The target was the Immunity protein 40 domain-containing protein from Pseudomonas.

Target sequence: MVIFWSEEIDAILDAGDSLESSGVRNWALTPVQAIDAIVRLSDAGVAILGGDVYVLGLGHVEQDYNSWFCNKDNFESEADFVVRSALEAREYVECYGVSNDGVFFALVPRA

Starting antibody Fv, with heavy (H:) and light (L:) chains each numbered sequentially and target residues cited without a prefix: VH: EVQLQQFGAELVKPGASVKISCKASGYNFTSYFMDWVKQSHGKSLEWIGDIFAGAGLAVYNQKFKGKATLTVDKSSSTAYMELRSLTSEDTAIYYCARSENMTLDHWGQGTSVTVSS VL: DIVMTQSPSSLSVSAGEKVTMSCKSSQSLLHKPVKKDKLAWYQQKPGQPPKLLISGANIRASGVPDRFTGSGSGTDFTLTISSVQAEDLAVYYCQNPNVGLATFGAGTKLELK

Computed backbone of the complex, before any changes:
Amino acid sequence: MVIFWSEEIDAILDAGDSLESSGVRNWALTPVQAIDAIVRLSDAGVAILGGDVYVLGLGHVEQDYNSWFCNKDNFESEADFVVRSALEAREYVECYGVSNDGVFFALVPRA
Amino acid sequence: EVQLQQFGAELVKPGASVKISCKASGYNFTSYFMDWVKQSHGKSLEWIGDIFAGAGLAVYNQKFKGKATLTVDKSSSTAYMELRSLTSEDTAIYYCARSENMTLDHWGQGTSVTVSS
Amino acid sequence: DIVMTQSPSSLSVSAGEKVTMSCKSSQSLLHKPVKKDKLAWYQQKPGQPPKLLISGANIRASGVPDRFTGSGSGTDFTLTISSVQAEDLAVYYCQNPNVGLATFGAGTKLELK
Repeated sequence: MVIFWSEEIDAILDAGDSLESSGVRNWALTPVQAIDAIVRLSDAGVAILGGDVYVLGLGHVEQDYNSWFCNKDNFESEADFVVRSALEAREYVECYGVSNDGVFFALVPRA
Repeated sequence: EVQLQQFGAELVKPGASVKISCKASGYNFTSYFMDWVKQSHGKSLEWIGDIFAGAGLAVYNQKFKGKATLTVDKSSSTAYMELRSLTSEDTAIYYCARSENMTLDHWGQGTSVTVSS
Repeated sequence: DIVMTQSPSSLSVSAGEKVTMSCKSSQSLLHKPVKKDKLAWYQQKPGQPPKLLISGANIRASGVPDRFTGSGSGTDFTLTISSVQAEDLAVYYCQNPNVGLATFGAGTKLELK
């Protein structure tokens, strides 16, 4: 098995569809899978640096070039950053899903 | 299809604790947050907190930290809220509600908790 | 905390009339990266739990009649009922659904004459 991030992180993210066929070493997660992954990453103490949005194209998942990022603040502890980055990721995914059907997310963990 | 079953009414004495349940059906329980909301007579709705059913990780409104404890039992698809050190201020109807896309799209019937001396 | 202020506290109207009600937040509810306002409206009929009417400030939930329209942005939001029906007797609540900071307005009670 090829490791993309780490054994622990990959075990969380591989609930989604592999993006290797598109040359991306990550997984495309449905909104529900993304929320589950965000919670599990946060519980494991892994911050989320951002993510990318994908959509279903002609029989495959394509990047739609929407993304977010979350940088650690200078005076923020690692534990505080893990919590804040998870909340920002959850909010992005949920807010994006309010009016956008058929979307997927690839999360970027701080590995 | 999505259903959240809450039961009845609880009459309790000041200083006691109560644990109320919310049994979910019709969806994948472990994939969603469950929210808890308080409604006192003559007052608005107050958000208590939510819990992710897949991991049991809860986030609380600061006002309810130390008052409420949220838990889940994955095997029975049941969410619980325990209220401790009850006072007359805790007399209210307590709802569970499923969260999806930043909204509470399905609600239980509510459990009426009455705290009387 | 974000304070949600609803007005008026109650309305009394005849069936068929148009009503509007206001919800104002103390801070913007716009999620800038997605460009979507994070406001929800709920209807609570007597003796029932609240029911979701509107998400994202203006998106009707499934099964909600076309006479209900959500509008506004930023800090100022409006729920409009274009032709009030007898079944619309309820209290209407707006909500800031921010994770960890969710707050509700005090509600607007709609009564029929």

All structures and effects on binding described here were computed, and none was measured in the laboratory.

The first candidate combined L:V34A+L:N98A. In CDR-L1, L:V34 had packed against the target's helical residues Y92, C95 and Y96, while L:N98 in CDR-L3 only grazed E91. Predicted binding was essentially unchanged, and the starting design remained the incumbent. Both alanines made only faint contacts, but a new hydrogen bond from H:E100 to S99 may have helped offset the lost packing.

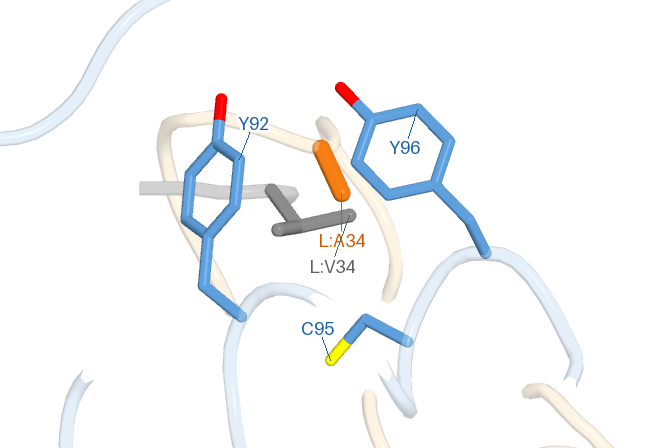
L:V34A beside Y92, C95 and Y96, with the old side chain gray, the new one orange and target residues blue. Throughout, dashed lines are the polar contacts of just the one model drawn; a bond that most other predictions lack is treated as absent in the text.

L:V34A+L:I59T paired the same valine truncation with a mutation in CDR-L2, where L:I59 had rested on the target loop residues V98 and S99. This candidate underperformed in silico and was dropped. No reliable pose emerged, though weakening two hydrophobic contacts at once was a plausible cause.

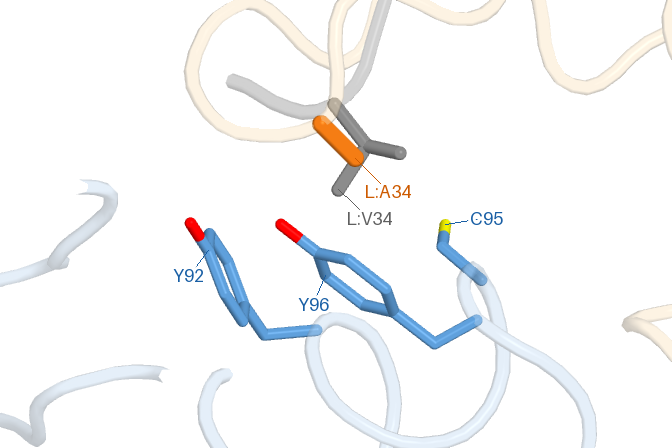
L:V34A with target residues Y92, C95 and Y96.

H:F33D+L:H31L+L:V99E altered three loops. H:F33 in CDR-H1 had lain against I35, V39 and R90, L:H31 against E91, Y92 and C95, and L:V99 against R90. The candidate was predicted to bind far worse and was rejected. Its placement was uncertain, but carboxylates would probably replace nonpolar packing poorly, even near an arginine.

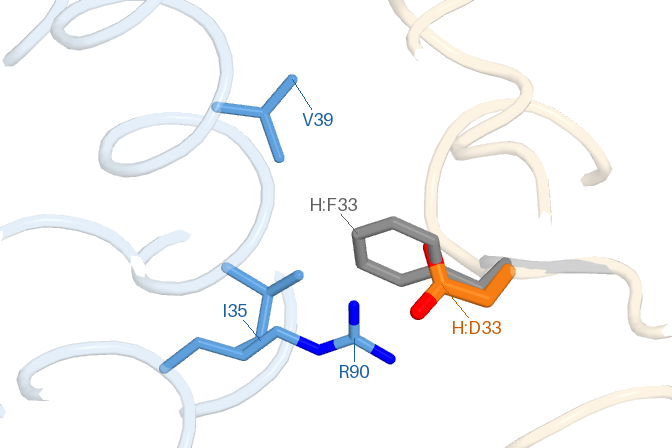
H:F33D, laid onto the incumbent's pose, with I35, V39 and R90.

Next came H:Y32H+L:H31N+L:K36I. H:Y32 had brushed V32, while L:H31 covered E91, Y92 and C95, and L:K36 also touched C95. The combination outperformed the starting design in silico and became the incumbent. L:N31 hydrogen-bonded to E91 while retaining C95, L:I36 packed on V98, and H:H32 made no lasting contact. The light-chain mutations seemed the likelier contributors, matching a polar amide to an acid and a hydrocarbon to a valine.

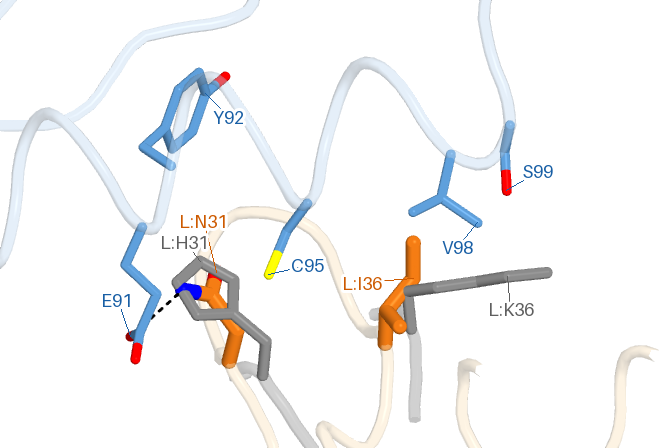
L:H31N and L:K36I with E91, Y92, C95, V98 and S99.

H:H32Y+H:S99K restored the tyrosine in place of the idle histidine and lengthened a CDR-H3 serine that had scarcely reached R90. The pair was predicted to boost binding greatly and was carried forward. H:Y32 now packed on V98, H:F33 gained E94, and H:V59 gained L87. H:K99 sat near the like-charged R90, as did framework residue H:K74 near R40. The broader packing may have outweighed these repulsions, although the contacts did not explain what the lysine contributed.

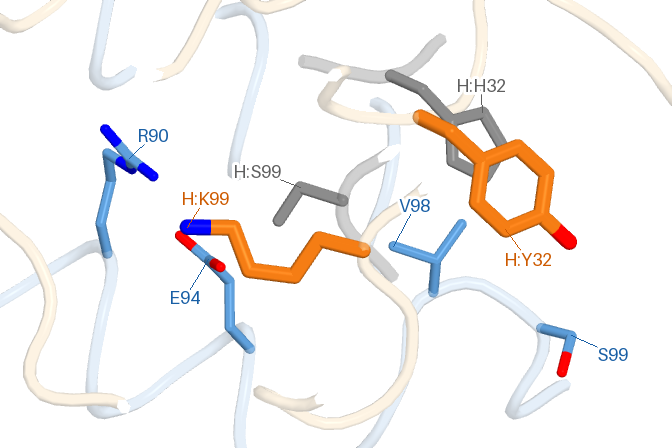
H:S99K and H:H32Y with R90, E94, V98 and S99.

In H:F52Y+H:G54D+L:V99K, the first two mutations fell in CDR-H2, where H:F52 had packed on I35, D36 and V39 and H:G54 had skirted D36 and R40. L:V99 by then contacted L87, R90 and E91. The candidate underperformed badly in silico, leaving the incumbent in place. Without a dependable pose, the cause remained open: aspartate might have repelled D36, and lysine, like glutamate earlier, might have suited the valine's packing site poorly.

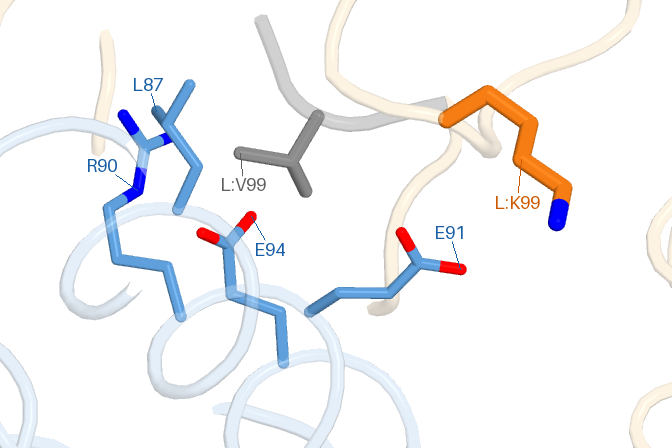
L:V99K, laid onto the incumbent's pose, with L87, R90, E91 and E94.

H:S31N+L:N98R replaced a CDR-H1 serine lying against V32 and the asparagine at the edge of E91. Predicted to bind better, this candidate became the incumbent. H:N31 kept the V32 contact, and L:R98 formed a salt bridge with E91, which L:K38 gave up. L:P33 also spread onto C95 and Y96. The arginine may have been the better partner for E91, but it was not tested apart from H:S31N.

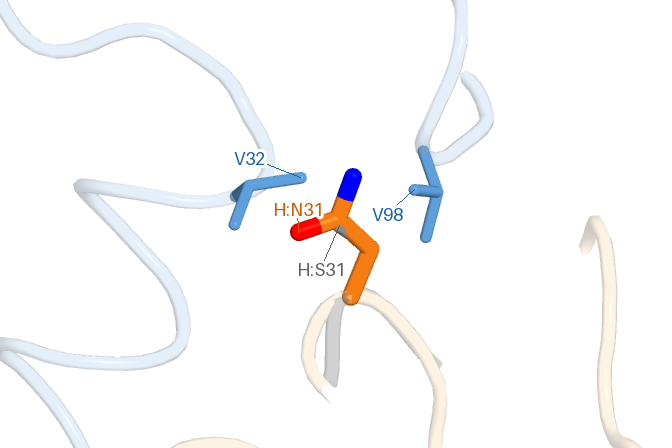
H:S31N with target residues V32 and V98.

H:A55S+H:M102L+L:V34A changed three nonpolar contacts: H:A55 on R40, H:M102 of CDR-H3 on E91, E94 and C95, and L:V34 on C95 and Y96. The mutations were predicted to diminish binding sharply and were discarded. Leucine kept the methionine's partners, whereas H:S55 and neighboring H:L57 lost their packing on R40 and L:A34 retained only C95. Thinner packing on both sides of the site was a possible cause, though a poorer fit of the branched leucine could not be excluded.

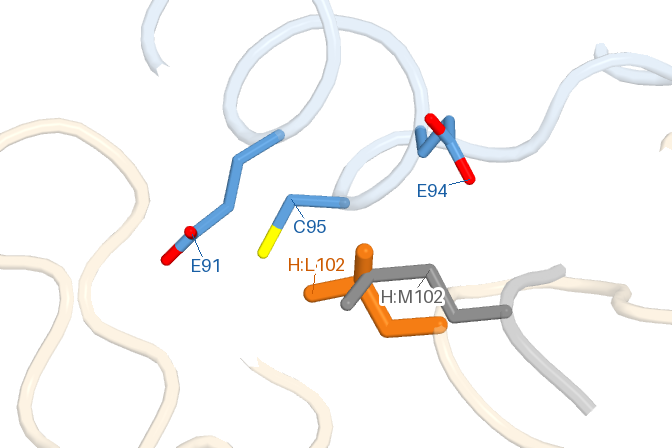
H:M102L with E91, E94 and C95.

H:F33I+L:V34A removed the ring that spanned I35, R90 and E94 and shortened the valine on C95 and Y96. The candidate was predicted to bind much worse and was not kept. H:I33 held only I35, while L:A34 contacted Y92 and Y96. Isoleucine, although hydrophobic, apparently lacked the reach to bridge the two helical stretches.

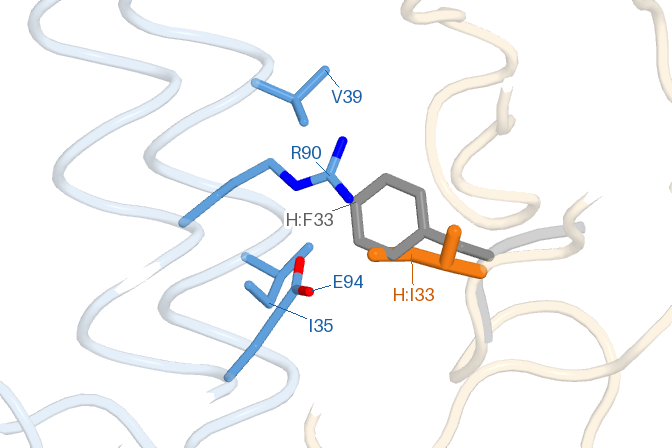
H:F33I with I35, V39, R90 and E94.

H:G54F+H:N101D+L:V34F enlarged the glycine beside D36 and R40 and the valine on C95 and Y96. It also put a charge in place of H:N101, which had lightly touched the stretch from E94 to G97. In silico it underperformed by a wide margin, and the incumbent stood. H:F54 packed on V32 and D36, and L:F34 added Y92, but the H:Y32–V98, H:F52–D36 and H:L57–R40 contacts disappeared. The added bulk may have displaced established packing, and H:D101 brought a negative charge near E94.

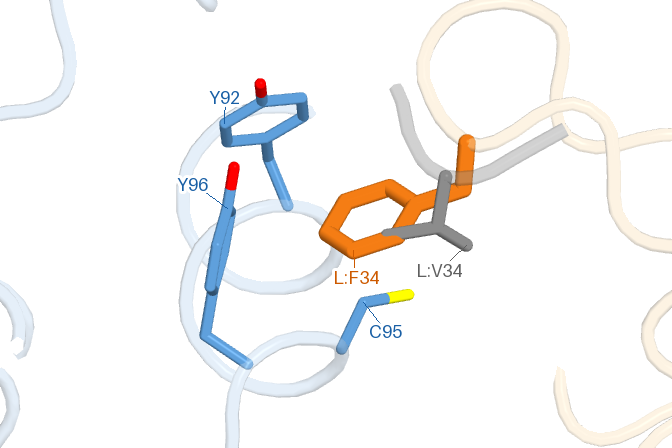
L:V34F with Y92, C95 and Y96, the old binder laid onto the new pose.

H:F33I+H:G54L again exchanged the ring on I35, R90 and E94, this time together with the glycine near D36 and R40. The pair was predicted to diminish binding severely and was set aside. H:I33 only skimmed the ring's partners, H:L54 packed on D36, and H:L57 lost R40. A new salt bridge from H:K99 to E94 evidently did not compensate. Both isoleucine candidates thus pointed to a need for the ring, though neither isolated it.

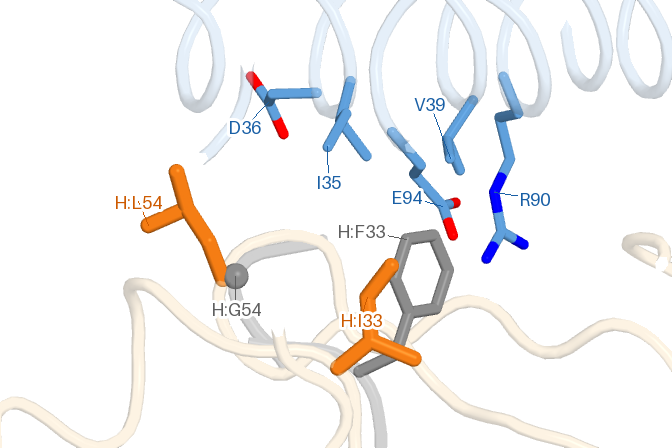
H:F33I and H:G54L with I35, D36, V39, R90 and E94.

H:A55S+L:N31Y mutated the alanine on R40 and the CDR-L1 asparagine, which by then packed only on C95. This candidate was predicted to bind worse, so the incumbent was retained. L:Y31 covered E91, Y92 and C95 and hydrogen-bonded to the Y92 backbone. However, L:P33 lost C95 and Y96, and H:S55 and H:L57 came away from R40. These losses may have outweighed the tyrosine's larger footprint.

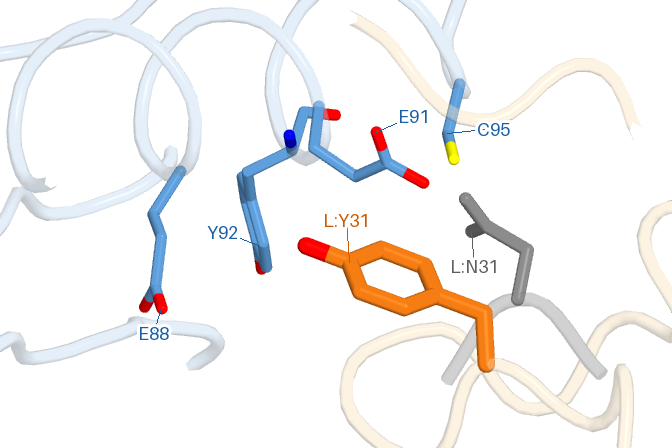
L:N31Y with E88, E91, Y92 and C95.

H:A55S+H:N101S+L:K32T involved the same alanine on R40, the asparagine bordering E94 through G97, and a CDR-L1 lysine with no persistent target contact. It underperformed heavily in silico and was rejected. H:S55 no longer engaged the target, while H:S101 and L:T32 behaved much like their predecessors. The H:Y32–V98, H:F52–D36 and H:L57–R40 contacts were lost, suggesting a loosened heavy-chain grip.

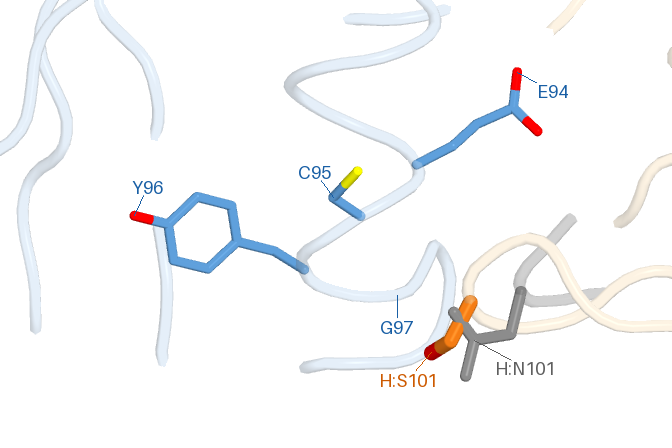
H:N101S with E94, C95, Y96 and G97.

H:A55R+H:E100V+L:P33V replaced the alanine on R40, a CDR-H3 glutamate that grazed G97, V98 and S99, and the proline seated on Y92, C95 and Y96. The candidate was predicted to bind far worse and was not adopted. H:R55 formed a salt bridge with D36 and packed on V39 and R40, but thereby approached another positive charge. H:V100 made no stable contact, and L:V33 kept only Y92. Repulsion and the loss of proline's rigid packing could both have contributed.

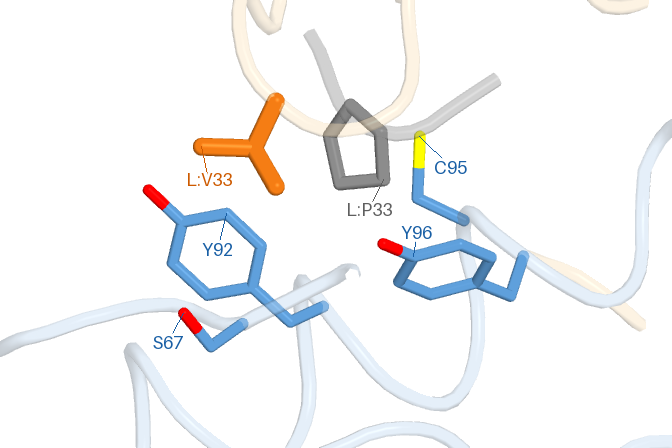
L:P33V with S67, Y92, C95 and Y96.

The best design overall was the incumbent established by H:S31N+L:N98R. It differed from the start by H:S31N+H:S99K+L:H31N+L:K36I+L:N98R and was predicted to bind far better, with a confidently modelled interface.

Final sequence: VH: EVQLQQFGAELVKPGASVKISCKASGYNFTNYFMDWVKQSHGKSLEWIGDIFAGAGLAVYNQKFKGKATLTVDKSSSTAYMELRSLTSEDTAIYYCARKENMTLDHWGQGTSVTVSS VL: DIVMTQSPSSLSVSAGEKVTMSCKSSQSLLNKPVKIDKLAWYQQKPGQPPKLLISGANIRASGVPDRFTGSGSGTDFTLTISSVQAEDLAVYYCQNPRVGLATFGAGTKLELK

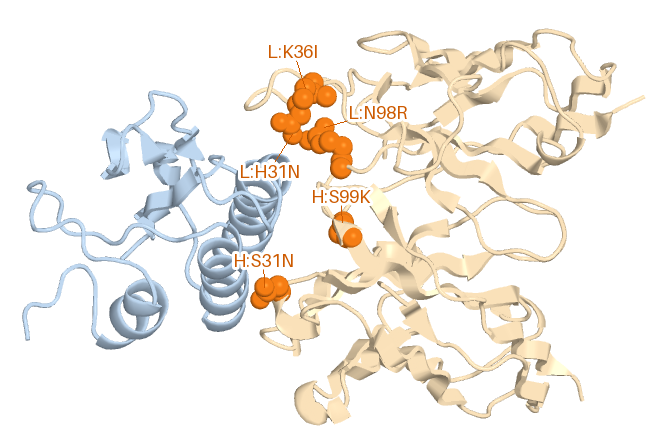
The final complex, with the target pale blue, the binder pale orange and side chains that differ from the start as orange spheres.

Although mutations were only ever tested in groups, the predictions favored a binder that packed across both helical stretches and reached the adjoining loop. Aromatic side chains suited H:F33 on I35, R90 and E94, H:F52 on I35 and D36, and H:Y32 on V98. Nonpolar residues covered much of the rest: H:A55 and H:L57 around R40, L:V99 and H:V59 at L87, H:M102 on E91, E94 and C95, and L:P33 and L:V34 near C95 and Y96. The favored salt bridges joined H:D50 to R90 and L:R98 to E91. Compact asparagines at H:N31 and L:N31 and the lysine H:K99 also accompanied predicted gains.

The predictions argued against removing the H:F33 ring, charging L:V99, adding a side chain at H:G54, or replacing H:A55 with serine or arginine. Shortening L:V34 was neutral at best. Extra contacts or salt bridges did not rescue candidates that gave up established packing.